Substitutions in a minibinder against OsmC

The target is osmotically inducible protein OsmC, a bacterial protein, and the sequence used here may be one domain of it. The site lies around its C-terminal end and the neighbouring strands and loops. The binder is a 64-residue protein with three helices. All structures and binding effects described here are computed predictions, not measurements.

Target sequence: MTDYTWTVRVERVGEQEAKVFSRNHVFVVGEQASFRETDPHPSAVEYLLGALGGDLLRGFQIQAARQRVAVDALEVMLSGRLNNPLSHLGVVGEAGHPGLESIQGTFYVSADADRSALEEMWRAALERSPLFNTLRRSVELSLELRVML

Starting binder sequence: MTLEERARRLVSEESDSEVERIIAILESQRKYYEEQGINNPPYKRVVEKVRLLKKALDEKKRQQ

A model of the two together, with the target as the first chain:
């Protein structure tokens, strides 16, 4: 037991891939700027977006369970935009910020509850999300709740 | 609640334009399944959801 500390080990694999060991799980982080159709592994940015999405989905489910609301489906679509992809790629003369400028997305929910209840669960999920609150310090987060049938 | 009752609630709680947006999303999913030749339970659920939302929206418009 620790004081809420998470640790991973990461080692280089090949030219532009990294293998991540998280307890007894393993996954590979692929090339950051690859746009090839056959790239076998997600990029670091894609893993970041997936982690945020997973954190939000789980957080919402916790809130729904507290309200005893049966959730039929949850899905989030996320897109991230870099401030300056040229700086990240090391283009000579480029001095702009290499980080994410923004993340936009839509969180789709289908559940047996009215909109007001779902909005409250969503607000609570965002308030309690470690990843959302960490990222919002430096990234514009524009996340919309969409109530579906 | 039944799915039909939930559709009516959704239509009553949302603007007509938002309901039409929801329908468009579901129709895009429906078309994806049809293009792939898929006729499974998820596809059938999407078809039924579209039908119920359109029915509820038509009913709402006639009561106005």
């Amino acid at each position: 037991m620790t004081d809420y500390t998470w640790t991973v080990r990461v080692e280089r694999v090949g030219e532009q891939e990294a293998k991540v060991f998280s307890r007894n799980h393993v996954f590979v982080v692929g090339e950051q700027a690859s746009f090839r159709e056959t790239d076998p592994h997600p990029s670091a940015v894609e893993y970041l977006l997936g982690a945020l999405g997973g954190d939000l989905l789980r957080g919402f489910q916790i809130q729904a369970a507290r309200q005893r609301v049966a959730v039929d489906a949850l899905e989030v679509m996320l897109s991230g935009r870099l401030n300056n992809p040229l700086s990240h790629l090391g283009v000579v003369g480029e001095a702009g910020h290499p980080g994410l400028e923004s993340i936009q997305g839509t969180f789709y929910v289908s559940a047996d509850a009215d909109r007001s209840a779902l909005e409250e669960m969503w607000r609570a999920a965002l308030e309690r999300s470690p990843l959302f609150n960490t990222l919002r310090r430096s990234v514009e987060l524009s996340l919309e709740l969409r109530v579906m049938l | 609640m039944t799915l039909e009752e939930r559709a009516r609630r959704l239509v009553s709680e949302e603007s007509d334009s938002e309901v039409e947006r929801i329908i468009a999303i579901l129709e895009s999913q429906r078309k994806y399944y049809e293009e792939q030749g898929i006729n499974n339970p998820p596809y059938k659920r999407v078809v039924e959801k579209v039908r119920l939302l359109k029915k509820a929206l038509d009913e709402k418009k006639r009561q106005q």

At the start, binder Leu3, Ala7, Leu10, Lys49 and Leu53 gather around the target's terminal Leu149, while binder Ile22, Ile25 and Leu26 lie against target Met148. Helix 1 also reaches the target stretch from Asp112 to Arg115. Each design is made from, and compared with, the best one so far, called the parent. All substitutions are in the binder.

With p.Val50Ile, predicted binding is essentially unchanged. Neither side chain at this helix 3 position makes a lasting contact with the target, so the extra methyl group has nothing there to engage. The starting design remains the parent.

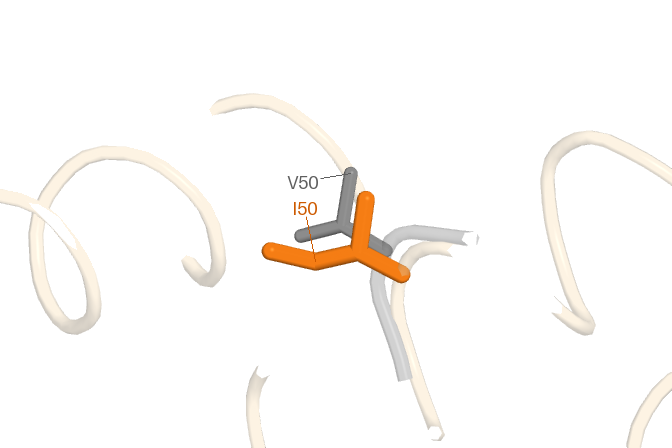
The site of p.Val50Ile, with the old side chain gray and the new one orange; target residues, blue in close-ups, are too distant to appear here. Each close-up shows one of several predicted models, with close polar atoms joined by dashes; the discussion ignores those that don't recur across predictions.

The p.Arg21Asn design ranks about level with the parent. Arg21, on binder helix 2, rests against target Arg146, placing two positive charges close together, whereas asparagine has no stable contact. Relief of repulsion may offset the lost packing, or neither may matter much. The substitution is not kept.

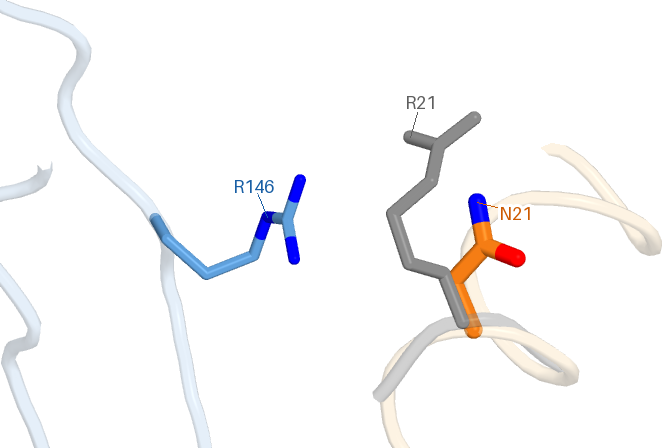
The p.Arg21Asn substitution beside target Arg146.

For p.Lys49Val, predicted binding is weaker. Lys49, on binder helix 3, lies along target Leu149 and hydrogen-bonds to its backbone. With valine the model finds no reliable placement for the binder. A short, branched hydrocarbon has neither lysine's reach nor its amino group, which probably explains the loss. Lys49 stays.

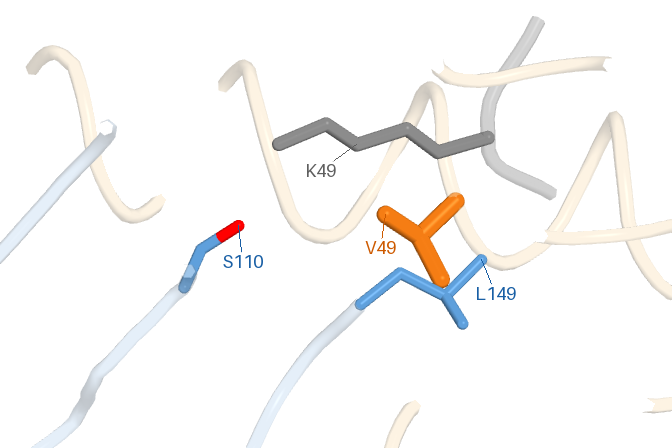
The p.Lys49Val substitution with target Ser110 and Leu149.

The p.Leu26His design ranks higher. On binder helix 2, leucine touches only target Met148. Histidine keeps that contact, adds target Ala73 and Ser110, and hydrogen-bonds to the serine. A ring that can both pack and hydrogen-bond seems to suit this partly polar spot. The binder also shifts: its Glu18 gains a hydrogen bond to target Tyr108, its Arg21 meets the same tyrosine, and its Ile25 reaches target Glu75. Meanwhile, binder Met1 and Arg6 release target Asp112, and Arg6 loses its salt bridge to target Asp72. The gain may therefore reflect the whole rearrangement. This design becomes the parent.

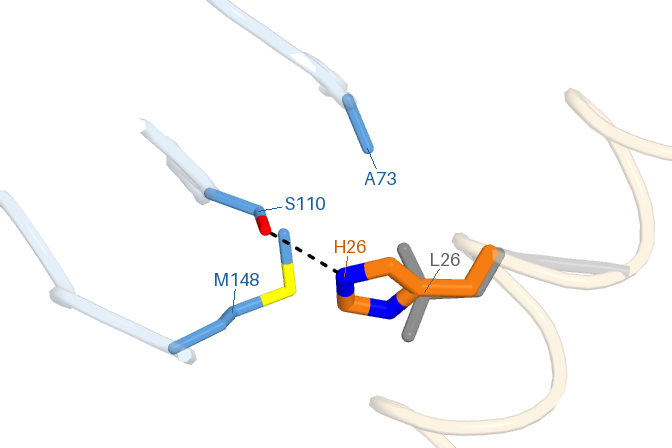
The p.Leu26His substitution with target Ala73, Ser110 and Met148, the old binder superimposed on the new pose.

Together, p.Leu10Gln/p.Glu34Ala/p.Pro42His make predicted binding much stronger. On binder helix 1, Gln10 retains leucine's contact with target Met148 and adds hydrogen bonds to the backbone of target Val147 and Leu149, which a leucine side chain cannot form. Position 34, on helix 2, has no persistent target contact before or after. On helix 3, Pro42 only grazes target Asp72, whereas His42 hydrogen-bonds to it and to the backbone of target Val71, and rests on target Ala70.

Elsewhere, binder His26 gains a hydrogen bond to the target Leu149 backbone as Lys49 loses its own. Binder Gln29 replaces His26 against target Ala73, and binder Tyr33 bonds to the target Asp72 backbone. This design alone cannot divide the credit among the substitutions, and all three pass into the new parent.

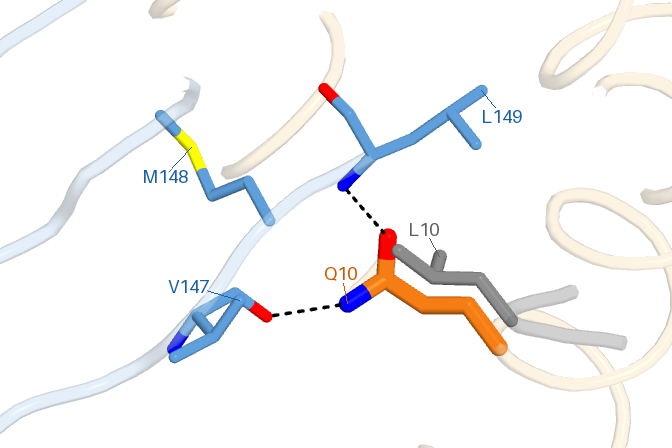
The p.Leu10Gln substitution with target Val147, Met148 and Leu149.

The reversion p.His42Pro leaves the ranking about where it is. Histidine's contacts with target Ala70, Val71 and Asp72 give way to a glancing touch on Asp72. Binder Tyr33 loses its hydrogen bond and Ile22 and Gln29 lose some packing, while Lys49 regains its bond to the target Leu149 backbone. His42 thus appears dispensable for the preceding gain. Of the other two substitutions, the contacts point to Gln10, although it has not been separated from Ala34. The parent keeps His42.

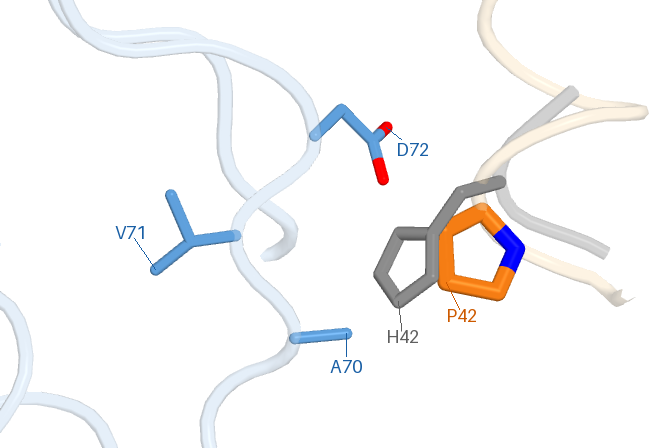
The p.His42Pro substitution with target Ala70, Val71 and Asp72.

The p.Ile25His substitution is predicted to impair binding severely. Ile25, on binder helix 2, fits against target Glu75, Tyr108 and Met148. Histidine still touches the latter two and hydrogen-bonds to the glutamate, but the binder moves. Its Glu18 and Ile22 come away from target Tyr108, and its Met1 and Arg6 recover their starting contacts. The likely reading is that a polar ring fits poorly where an aliphatic side chain sat, and the new hydrogen bond does not compensate. Ile25 is retained.

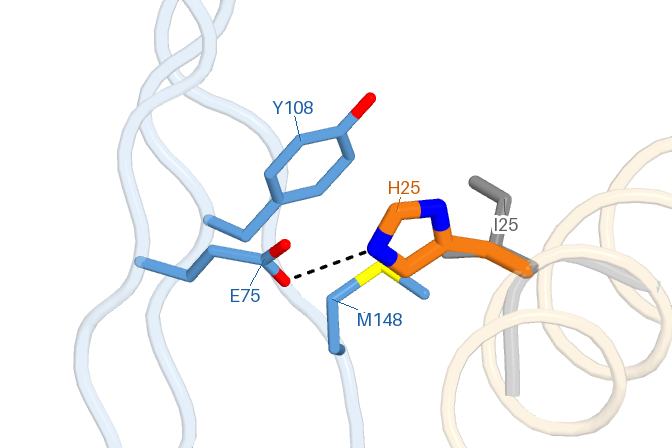
The p.Ile25His substitution with target Glu75, Tyr108 and Met148, the old binder superimposed on the new pose.

By the model, p.His42Phe makes the design far less likely to bind. No dependable complex emerges, so there are no new contacts to compare with histidine's at target Ala70, Val71 and Asp72. Lost hydrogen bonds are an insufficient explanation, since proline also lacks them and is tolerated. More plausibly, the larger nonpolar ring is hard to accommodate beside the target's backbone and aspartate. The parent is unchanged.

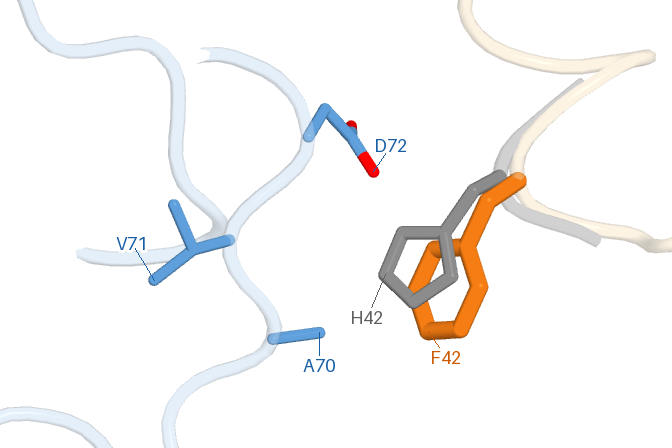
The p.His42Phe variant overlaid on the parent's pose, with target Ala70, Val71 and Asp72.

With p.Lys49Ile, the design ranks far lower. In this parent, binder Lys49 forms a salt bridge with target Asp72, hydrogen-bonds to target Ser110 and lies against target Leu149. Isoleucine preserves only the nonpolar contact. Binder Arg6 picks up a bond to the Leu149 backbone, but His26 loses one, and packing around target Tyr108 thins. As with valine, the result suggests that this position needs lysine's long reach and charged tip. The substitution is dropped.

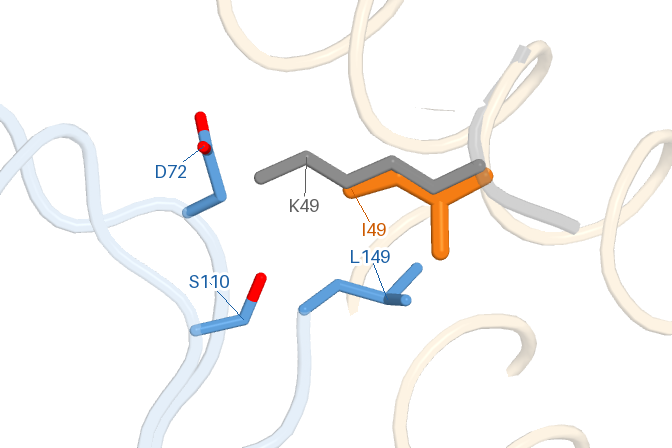
The p.Lys49Ile substitution with target Asp72, Ser110 and Leu149.

The p.Arg62Lys substitution has little effect on predicted binding. It preserves a positive charge near the end of binder helix 3, where neither residue consistently meets the target. The parent stands.

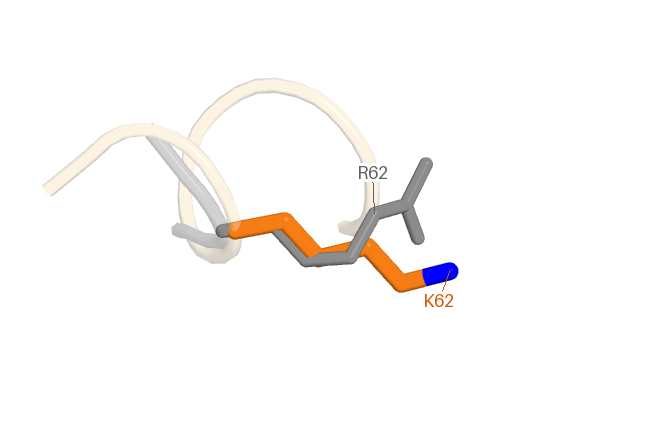
The site of p.Arg62Lys, with no target residue near enough to draw.

Predicted binding is much weaker with p.Arg45Met. Arg45, on binder helix 3, lies against target Asp72 and forms a salt bridge with it, while the uncharged methionine holds no contact. The binder shifts, and its Arg6 pairs with Asp72 instead. Binder Gln10 loses its packing with target Met148, and binder Glu18 leaves target Tyr108. The Arg45 salt bridge may therefore help position the whole binder, and it is retained.

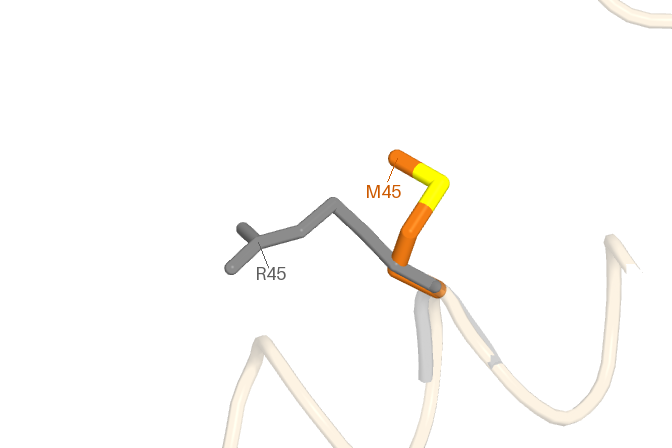
The p.Arg45Met substitution, with the old binder superimposed on the new pose and no target residue near enough to draw.

The p.Glu18Trp design ranks far below the parent. Glu18, on binder helix 2, touches and hydrogen-bonds to target Tyr108 and forms a salt bridge with target Arg146. Tryptophan lies against both but makes neither polar interaction, and binder Ile22 loses contact with the tyrosine. Aromatic bulk appears to be a poor replacement for a well-matched carboxylate. Glu18 stays.

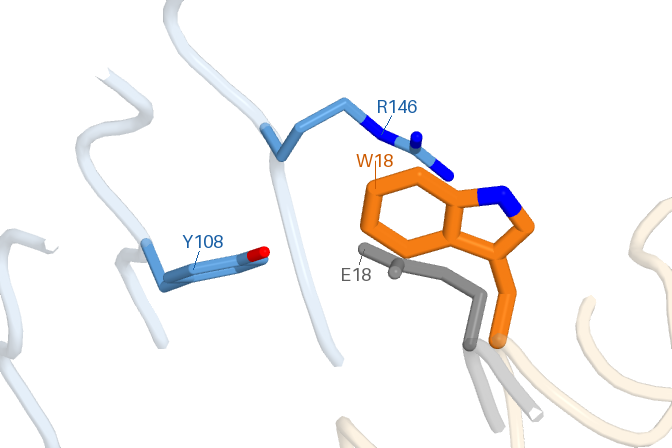
The p.Glu18Trp substitution with target Tyr108 and Arg146.

The p.Tyr33Trp substitution is predicted to improve binding. Tyr33, on binder helix 2, rests against target Asp72 and hydrogen-bonds to its backbone. Tryptophan, whose ring NH is also a donor, keeps the bond without the packing, and binder His42 gains packing against target Val71. A better local fit is possible, but these small changes do not clearly explain the gain. This design becomes the parent.

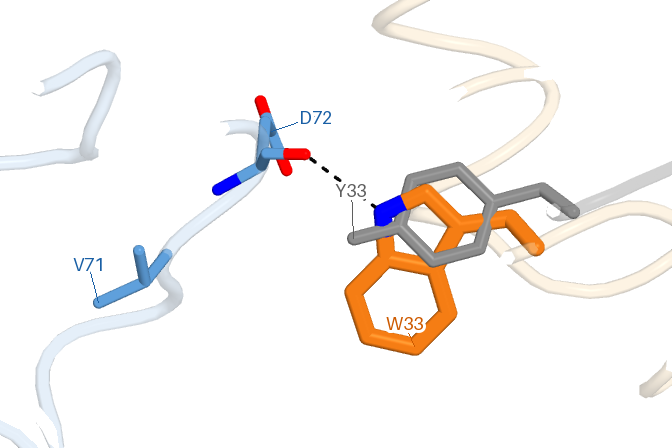
The p.Tyr33Trp substitution with target Val71 and Asp72.

The p.Gln10Tyr/p.Glu14Gln/p.Ile25Gln design is much less likely to bind, by the model. It cannot be placed on the target with confidence. In the parent, Gln10 bonds to the target's C-terminal backbone, Glu14 in the loop after helix 1 pairs with target Arg146, and Ile25 sits against target Glu75, Tyr108 and Met148. Added bulk, lost charge and lost hydrophobic surface could each contribute, and their effects cannot be separated. None is carried forward.

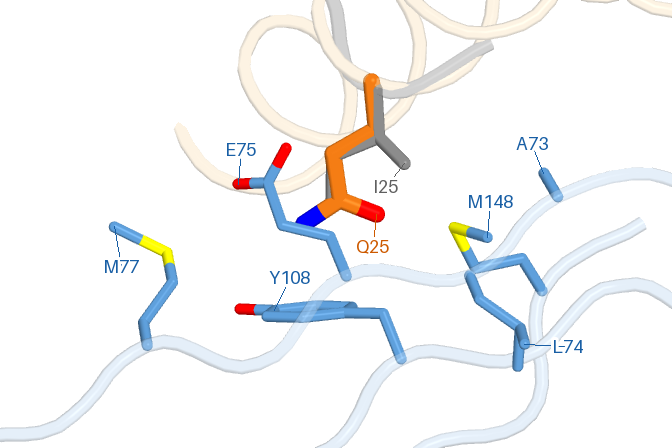
The p.Ile25Gln substitution, with the variant overlaid on the parent's pose, near target Glu75, Met77, Tyr108 and Met148.

For p.Arg45Tyr, predicted binding is far weaker. The model gives no trustworthy arrangement of the complex. Tyrosine can donate a hydrogen bond but cannot reproduce arginine's salt bridge to target Asp72. Taken with methionine, this suggests that positive charge matters here. The parent keeps Arg45.

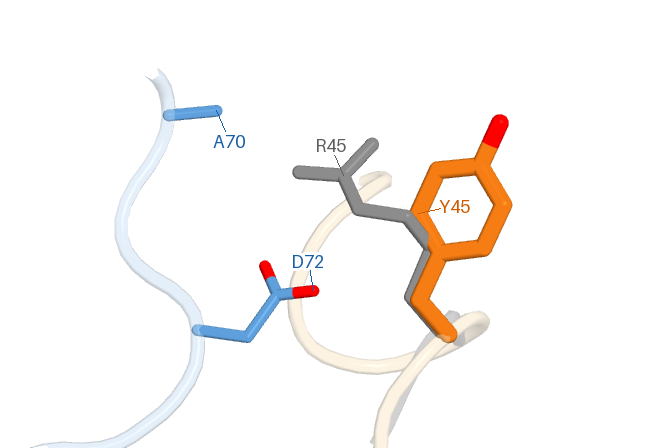
The p.Arg45Tyr variant overlaid on the parent's pose, with target Ala70 and Asp72.

With p.Arg21Ile, the design ranks about the same. Isoleucine preserves arginine's contact with target Tyr108, and both it and binder Ile25 reach target Met77, while binder His26 loses packing against target Ser110. The added nonpolar contact brings no evident benefit. Like the asparagine tried in the starting design, it suggests a tolerant position. The substitution is not adopted.

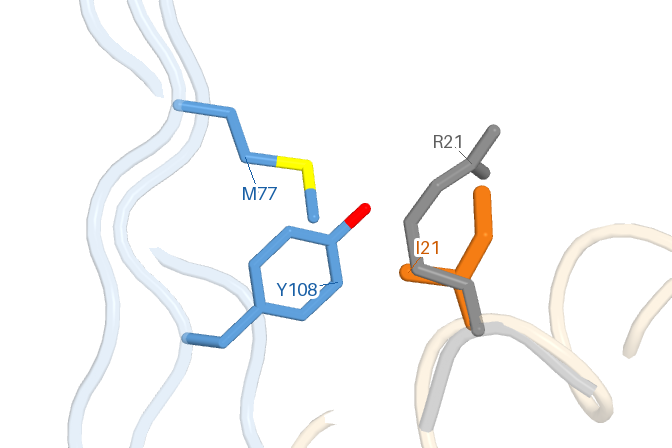
The p.Arg21Ile substitution with target Met77 and Tyr108.

The best design overall carries p.Leu10Gln/p.Leu26His/p.Tyr33Trp/p.Glu34Ala/p.Pro42His. It ranks far higher than the start, and its interface is predicted with confidence.

Final binder sequence: MTLEERARRQVSEESDSEVERIIAIHESQRKYWAEQGINNPHYKRVVEKVRLLKKALDEKKRQQ

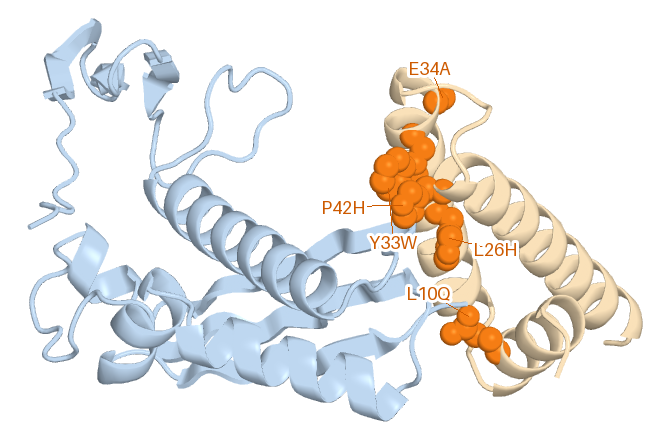
The whole final complex, with the target pale blue, the binder pale orange and side chains that differ from the start as orange spheres.

For this target, the predictions favor a binder that surrounds the C-terminal Met148 and Leu149 with nonpolar side chains while satisfying the polar groups nearby. Binder Leu3, Ala7, Ile22, Ile25 and Leu53 supply that cover. Only Ile25 is probed, and it appears to need its aliphatic shape. Histidine is favored at binder position 26, where it both packs and hydrogen-bonds to target Ser110, and tryptophan is preferred to tyrosine at 33. Glutamine at 10, bonding to the target's terminal backbone, is probably helpful too.

On either side, the predictions favor complementary charges: binder Arg45 and Lys49 facing target Asp72, and binder Glu18 facing target Arg146 and Tyr108. Binder positions 21, 50 and 62 tolerate the replacements tried, and 42 accepts histidine or proline. The predictions argue against phenylalanine at 42, histidine at 25, and trading the charges at 18, 45 or 49 for nonpolar or aromatic side chains.